# Design review: a nanobody against a SPOR domain-containing protein

The target was a SPOR domain-containing protein from Comamonadaceae, possibly a single domain of it.

Target sequence: MTSNANNHSIAIGKYLVSPFSRQLADGQYAASVSIRSGRGSASTDRVMRFKGSFFSENAAHLYAREQGLVWVSESRQPAASRMSLAC

Starting nanobody, numbered sequentially along the chain: QVQLVETGGGLVQAGGSLRLSCAASGNTFGIEIMGWYRQAPGKQRELVAAITDDGRTKYADSVQGRFTISRDNAKNAVYLQMNSLTPEDTAVYFCNAEQPRPGNPDVIMVYWGQGTQVTVSS

Structure prediction before any mutation:
Amino acid sequence: MTSNANNHSIAIGKYLVSPFSRQLADGQYAASVSIRSGRGSASTDRVMRFKGSFFSENAAHLYAREQGLVWVSESRQPAASRMSLAC
Amino acid sequence: QVQLVETGGGLVQAGGSLRLSCAASGNTFGIEIMGWYRQAPGKQRELVAAITDDGRTKYADSVQGRFTISRDNAKNAVYLQMNSLTPEDTAVYFCNAEQPRPGNPDVIMVYWGQGTQVTVSS
């Protein structure tokens, strides 16, 4: 479906991170990323949708991928540790 | 993280009614939109109805007048009353919720339930 020849999804542990972009009426791009966890029938899916826009499809994709990877990194941290860091 | 659990699906004869329920649990503060989508075999998932935390609603044209979405903010639950069902309403119905990410409201988290089957026999 996408115009990019590169692999769009990244598997990290139990997570599958799949960035997406969509062209807006003004010619800029919206970004989102799907983050699925689990395997087979036990999988769950969540999507981060970003309110900003990007000048190119590639910029939207890279941003979405990076935000998905950050989400995965934060999700692997214990909740108590994350709470103390957030002060 | 928000978990959504749908209930109330099943088999019903044409002309009948069903009421779907969906409860949100986990970090539910600030969920702005809850809604119902459906997906029939071989088709894309489509919006059925959505409701905001202040009670504004939207319906697909195909269900307008037959389906009613309602929401209980205290219970973090959304309901779909489905009347005058036809075989064309047969699908898996999914609950969803949209929540601005705590600490970063420019990111909207979209969560999906596992789905509940609704089958309308002629």
């Amino acid at each position: 479906m996408t115009s990019n020849a590169n692999n769009h999804s990244i598997a990290i542990g139990k997570y599958l991170v799949s960035p997406f972009s969509r062209q807006l009426a003004d010619g800029q791009y919206a970004a989102s990323v799907s983050i699925r966890s689990g395997r087979g029938s036990a999988s769950t899916d969540r999507v981060m949708r970003f309110k900003g826009s990007f000048f190119s499809e590639n910029a939207a994709h890279l941003y979405a991928r990076e935000q998905g990877l950050v989400w995965v990194s934060e999700s692997r941290q214990p909740a108590a540790s994350r709470m103390s860091l957030a002060c | 993280q928000v978990q959504l659990v749908e209930t109330g699906g099943g088999l019903v004869q044409a002309g009948g009614s069903l009421r779907l329920s969906c409860a949100a649990s986990g970090n539910t503060f600030g969920i702005e939109i809850m809604g119902w989508y459906r997906q029939a075999p071989g088709k894309q998932r489509e919006l059925v109805a959505a409701i905001t935390d202040d009670g504004r609603t939207k319906y697909a044209d195909s269900v307008q007048g037959r389906f009613t979405i309602s929401r209980d903010n205290a219970k973090n639950a959304v309901y779909l009353q489905m009347n005058s069902l036809t075989p064309e309403d047969t699908a898996v119905y999914f609950c969803n919720a949209e929540q601005p990410r705590p600490g970063n409201p420019d990111v909207i988290m979209v969560y999906w339930g596992q789905g509940t089957q609704v089958t309308v026999s002629s």

All structures and binding effects below were computed, not measured.

## Round 1: Tyr111 to Gln

The binder's Tyr111, in CDR3, rested against the target's Arg46. Where Gln replaced it, predicted affinity fell sharply, so the starting design remained the incumbent. The variant could not be placed reliably on the target. A flexible amide probably made a poor substitute for tyrosine's phenol ring beside an arginine.

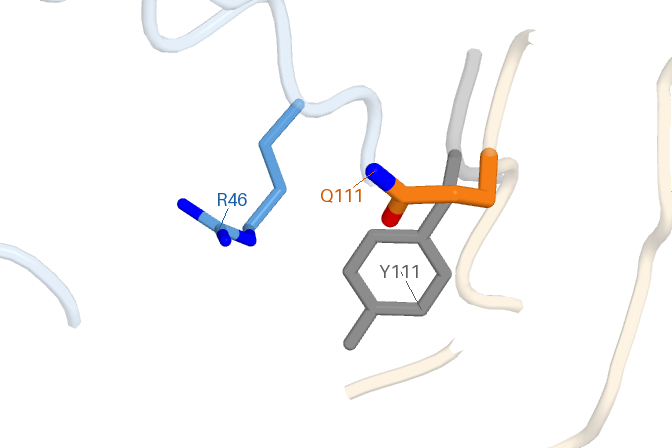
Tyr111 to Gln near Arg46, with the old side chain gray, the new one orange and target residues blue. The close-ups each come from a single predicted structure, whose polar contacts are dashed; the text counts only contacts that most of the models share.

## Round 2: Glu98 to Trp

Glu98, in the binder's CDR3, formed a salt bridge with the target's Arg49. With Trp there, predicted binding went steeply downward, and the swap was dropped. No dependable pose emerged. The likely cost was losing a carboxylate positioned to meet the arginine.

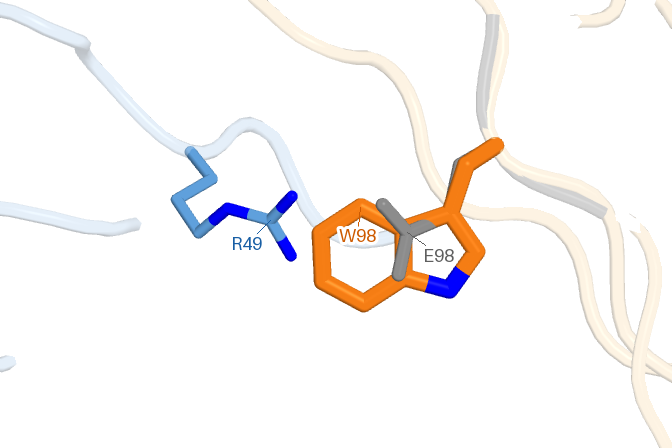
Glu98 to Trp near the target's Arg49, with the variant laid onto the earlier pose.

## Round 3: Met109 to Leu

The binder's CDR3 residue Met109 lay against the target's Met48. Owing to the Leu swap, the modelled complex weakened, and the incumbent stayed. The variant's placement was uncertain. Leucine is also hydrophobic, but its shorter, branched shape may have fitted less well than methionine's pliable chain.

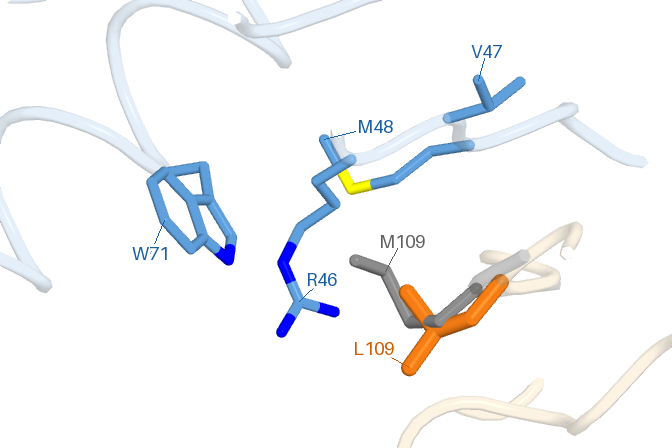
Met109 to Leu among the target's Arg46, Val47, Met48 and Trp71.

## Round 4: Tyr111 to Phe

This swap removed only the hydroxyl from the binder ring that met the target's Arg46. With Phe present, the predicted hold loosened greatly, and Tyr was kept. The model found no convincing pose. An aromatic ring alone seemed insufficient, although the original contacts did not show what the hydroxyl contributed.

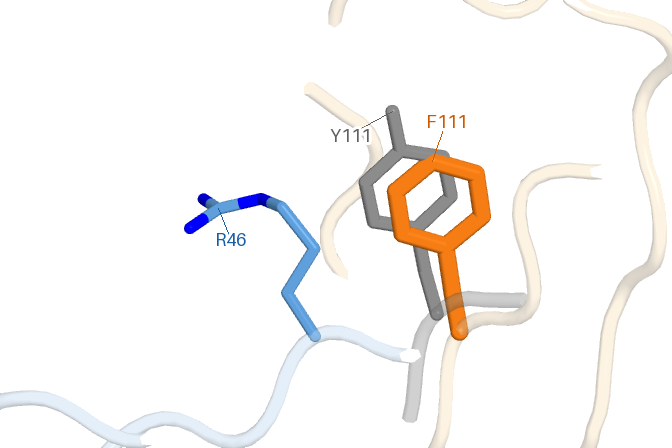
Tyr111 to Phe beside the target's Arg46.

## Round 5: Arg101 to Pro

Arg101, in the binder's CDR3, made a salt bridge with the target's Glu74. Where Pro took its place, predicted affinity was roughly preserved, and the incumbent stood. The proline had no persistent target contact, suggesting that this bridge had added little. Such bridges can be cheap to lose when water readily solvates both charges.

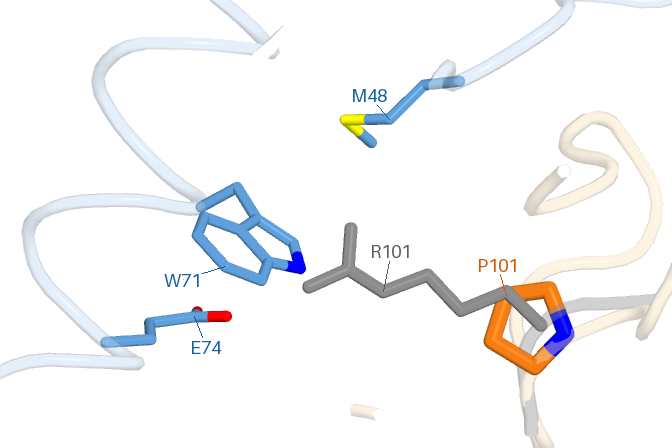
Arg101 to Pro, with the target's Met48, Trp71 and Glu74.

## Round 6: Val107 to Arg

The binder's Val107, in CDR3, nestled against the target's Met48 and Phe50. Predicted binding turned sharply downward with Arg, which was discarded. The complex had no trustworthy arrangement. A positive charge was probably unwelcome on this nonpolar patch, within a strand already carrying several arginines.

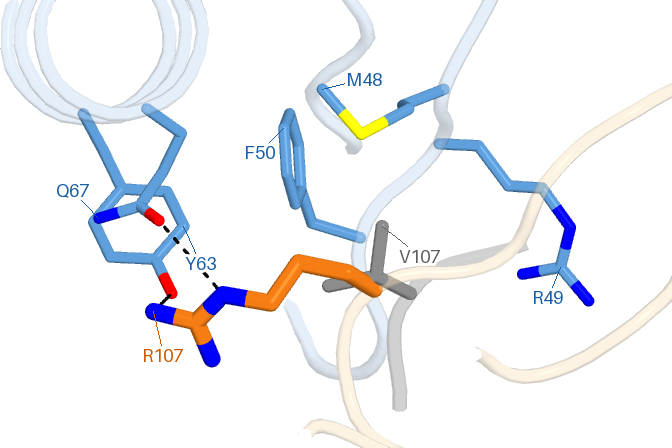
Val107 to Arg, with the target's Met48, Arg49, Phe50, Tyr63 and Gln67.

## Round 7: Glu98 to Leu

Here a medium-sized hydrophobic residue replaced the binder glutamate paired with the target's Arg49. Owing to this swap, the modelled complex weakened severely, and Glu stayed. Again the pose was unresolved. Since leucine is much smaller than tryptophan, the missing salt bridge explained both results better than bulk did.

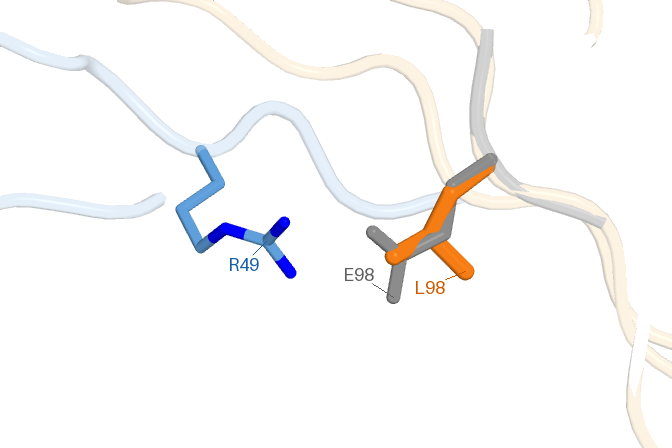
Glu98 to Leu near the target's Arg49, with the variant laid onto the earlier pose.

## Round 8: Asp106 to Lys

Asp106, in the binder's CDR3, leaned on the target's Lys51 and shared a backbone hydrogen bond with it. With Lys present, the expected hold loosened drastically, leaving the incumbent in place. No reliable pose was found. Lysine could offer the same backbone groups, so the loss of negative charge near Lys51 was a plausible cause, perhaps compounded by repulsion.

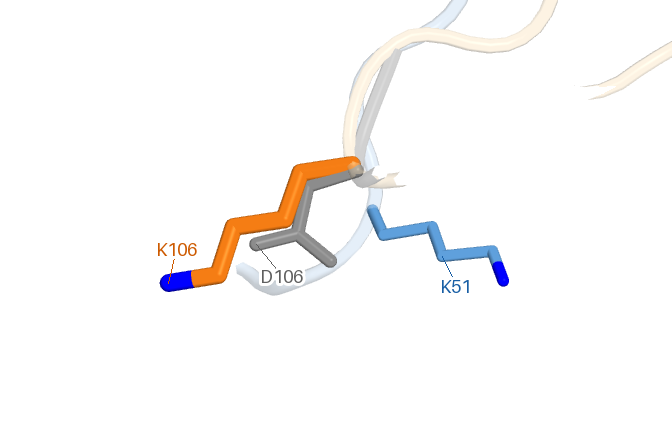
Asp106 to Lys beside the target's Lys51.

## Round 9: Tyr111 to Trp

A larger aromatic replaced the binder tyrosine lying along the target's Arg46. Where Trp was introduced, predicted affinity plunged, and the swap was rejected. The variant did not settle into a clear position. Tryptophan usually stacks well with arginine, so the site seemed to need tyrosine's particular shape or hydroxyl.

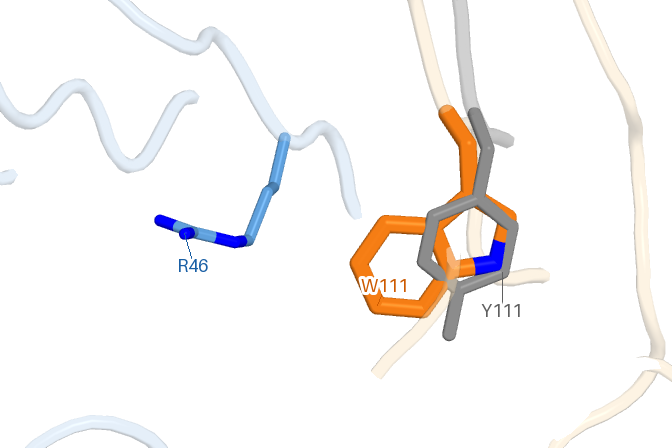
Tyr111 to Trp beside the target's Arg46.

## Round 10: Val107 to Tyr

The binder's small, branched Val107 touched the target's Met48 and Phe50. With Tyr, predicted binding moved upward, and this variant became the incumbent. Tyr107 met the same residues, probably covering them more fully with a ring suited to both methionine sulfur and phenylalanine.

Nearby, the binder's Pro105 gained contact with the target's Phe50 and Gln67, and its Met109 reached the target's Arg46. The bridge from binder Arg101 to target Glu74 disappeared. Some of the benefit may therefore have come from the loop reseating.

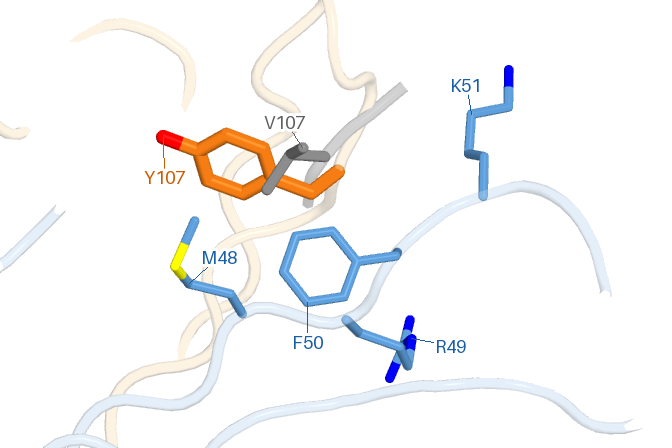
Val107 to Tyr, with the target's Met48, Arg49, Phe50 and Lys51.

## Round 11: Tyr107 to Ser

The binder's new Tyr107 covered the target's Met48 and Phe50. Owing to the Ser swap, the modelled complex weakened greatly, so Tyr was carried forward. The pose became uncertain. Serine kept a hydroxyl but offered almost no nonpolar surface, which valine and tyrosine had both supplied.

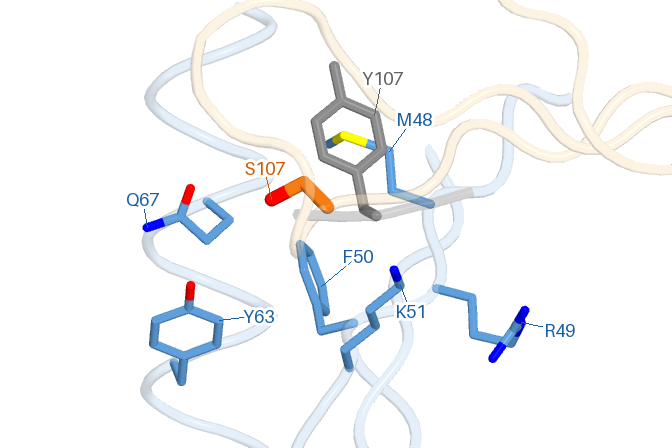
Tyr107 to Ser, with the target's Met48 to Lys51, Tyr63 and Gln67.

## Round 12: Met109 to Tyr

In the incumbent, the binder's Met109 fitted against the target's Arg46, Met48 and Trp71. With Tyr present, the predicted hold loosened severely, and Met stayed. The model could not position the variant with confidence. Together with the leucine result, this suggested a space better suited to a slender, flexible chain than to a branch or ring.

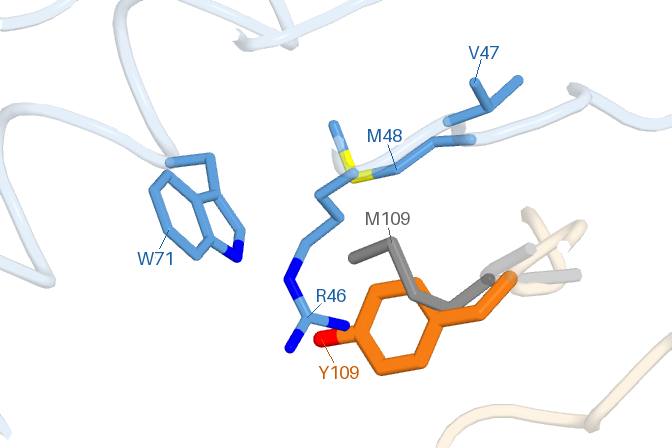
Met109 to Tyr among the target's Arg46, Val47, Met48 and Trp71.

## Round 13: Pro105 to Trp

Pro105, in the binder's CDR3, sat against the target's Phe50 and Gln67. Where Trp replaced it, predicted affinity dropped steeply, and the incumbent stood. Trp105 lost those partners and merely grazed the target's Lys51, while the binder's Gln114 picked up contact with the target's Ser41. Proline's compact, backbone-restraining ring had probably helped seat the loop.

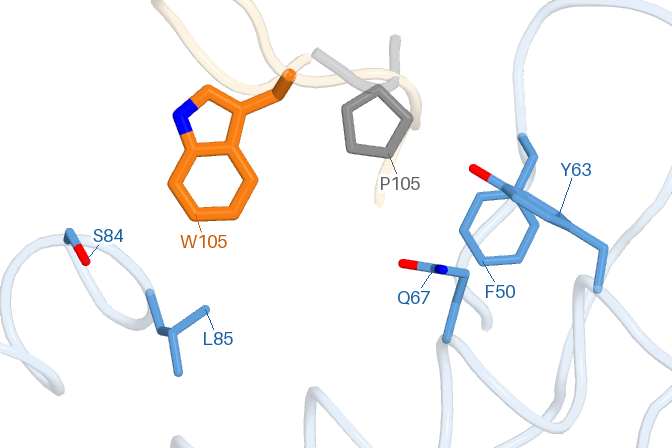
Pro105 to Trp, with the target's Phe50, Tyr63, Gln67, Ser84 and Leu85.

## Round 14: Pro105 to Leu

This swap put an open hydrophobic chain where the binder's proline met the target's Phe50 and Gln67. Predicted binding went downward, and Pro was retained. Leu105 likewise left those residues and only brushed the target's Lys51. Hydrophobicity apparently could not replace proline's shape.

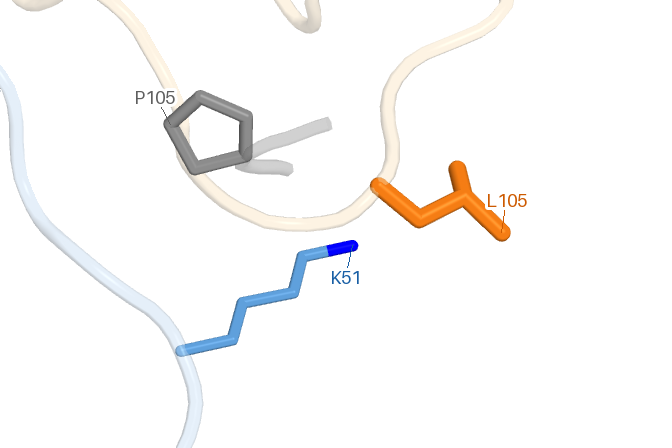
Pro105 to Leu near the target's Lys51, with the old binder laid onto the new pose.

## Round 15: Val110 to Ile

Val110, in the binder's CDR3, was hydrogen-bonded backbone to backbone with the target's Val47. Owing to the Ile swap, the modelled complex strengthened, and the variant became the incumbent, with Tyr107 retained. Ile110 kept the hydrogen bond and also pressed against the target's Val47 and Arg49. Its extra carbon probably improved the packing, while its beta-branching still suited an extended strand.

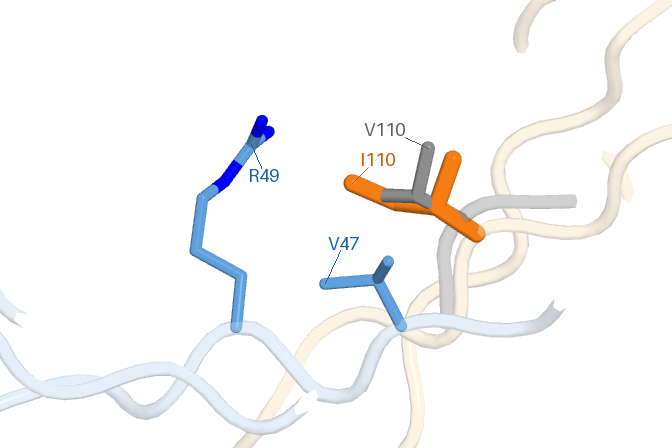
Val110 to Ile beside the target's Val47 and Arg49.

## Round 16: Asp106 to Asn

The binder's Asp106 still lay against the target's Lys51, joined to it by a backbone hydrogen bond. With Asn present, the expected hold loosened sharply, and the swap was set aside. No credible pose remained. Asparagine is nearly the same size but neutral, so the charge seemed important, even though no salt bridge had been modelled here.

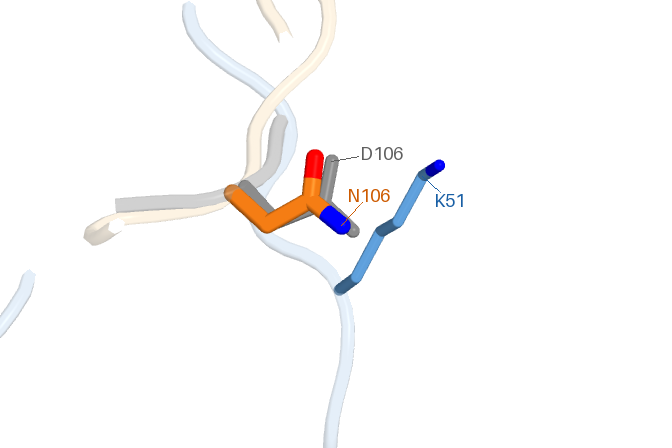
Asp106 to Asn beside the target's Lys51.

## Round 17: Tyr111 to His

A smaller, polar ring replaced the binder tyrosine that flanked the target's Arg46. Where His stood, predicted affinity fell heavily, and the incumbent remained. His111 lost Arg46 and made only glancing contact with the target's Asp45. As with Gln, Phe and Trp, imitating part of tyrosine's chemistry appeared not to be enough.

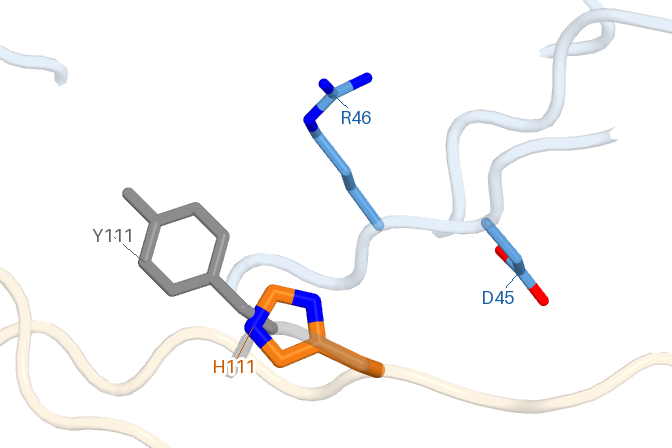
Tyr111 to His, with the target's Asp45 and Arg46.

## Round 18: Glu98 to Asp

This swap shortened the binder acid that bridged to the target's Arg49 by one methylene. Predicted binding headed steeply downward, and Glu was kept. Asp98 had no lasting contact with the target. The bridge probably required glutamate's reach as well as its charge.

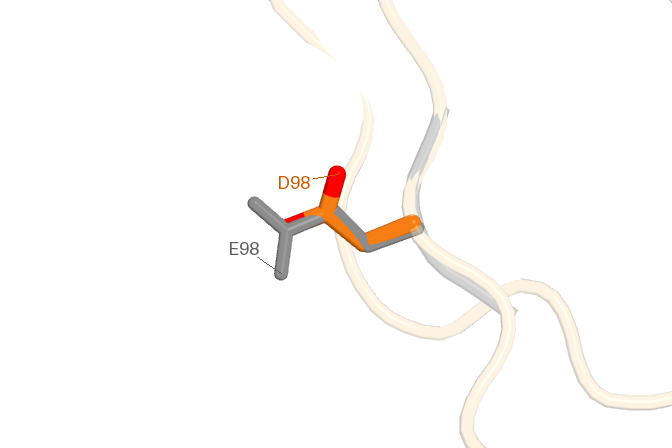
Glu98 to Asp, with the old binder laid onto the new pose and no target residue close enough to draw.

## Round 19: Asp54 to Gly

Asp54, in the binder's CDR2, had no regular contact with the target. After the Gly swap, the modelled complex stayed about as strong as before, and the incumbent was left unchanged. Gly54 made no consistent contact either, so the position probably lay outside the binding surface.

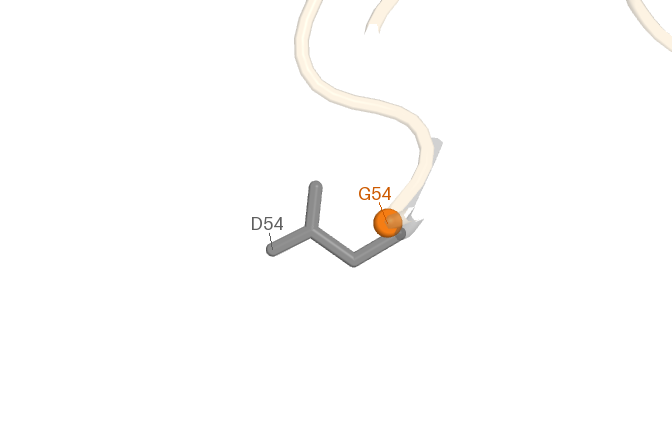
Asp54 to Gly, with no target residue close enough to draw.

## What the predictions favored

The best design carried two swaps, Val107 to Tyr and Val110 to Ile. It was predicted to bind far better than the starting nanobody, though its modelled interface was only moderately certain.

Final sequence: QVQLVETGGGLVQAGGSLRLSCAASGNTFGIEIMGWYRQAPGKQRELVAAITDDGRTKYADSVQGRFTISRDNAKNAVYLQMNSLTPEDTAVYFCNAEQPRPGNPDYIMIYWGQGTQVTVSS

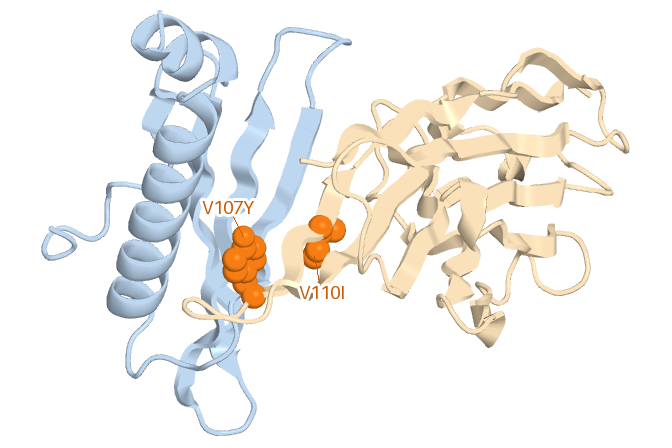
The final complex, with the target pale blue, the binder pale orange and the changed side chains as orange spheres.

The predictions favored a binder that ran an extended CDR3 along the target strand from Asp45 to Phe50. Backbone hydrogen bonds paired binder residues 106, 108, 110 and framework Trp112 with the target's Lys51, Arg49, Val47 and Asp45, respectively. The binder's Gln1 also hydrogen-bonded to the target's Arg46 and touched its Trp71, but was never varied.

Each packing site preferred a distinct shape. On the binder, the favored residues were a compact Pro105 against the target's Phe50 and Gln67, an aromatic Tyr107 over Met48 and Phe50, a flexible Met109 among Arg46, Met48 and Trp71, and a beta-branched Ile110 against Val47 and Arg49. The target's basic residues were best met by a long acid, Glu98, at Arg49, by Asp106 beside Lys51, and by Tyr111 along Arg46. The binder's Arg101 and Asp54 appeared dispensable.

The predictions argued against neutralizing either interface acid, shortening Glu98, putting a positive or small polar residue at 107, or replacing Pro105, Met109 or Tyr111. Even conservative swaps were often costly, and both predicted gains came from enlarging a valine that already met the target strand.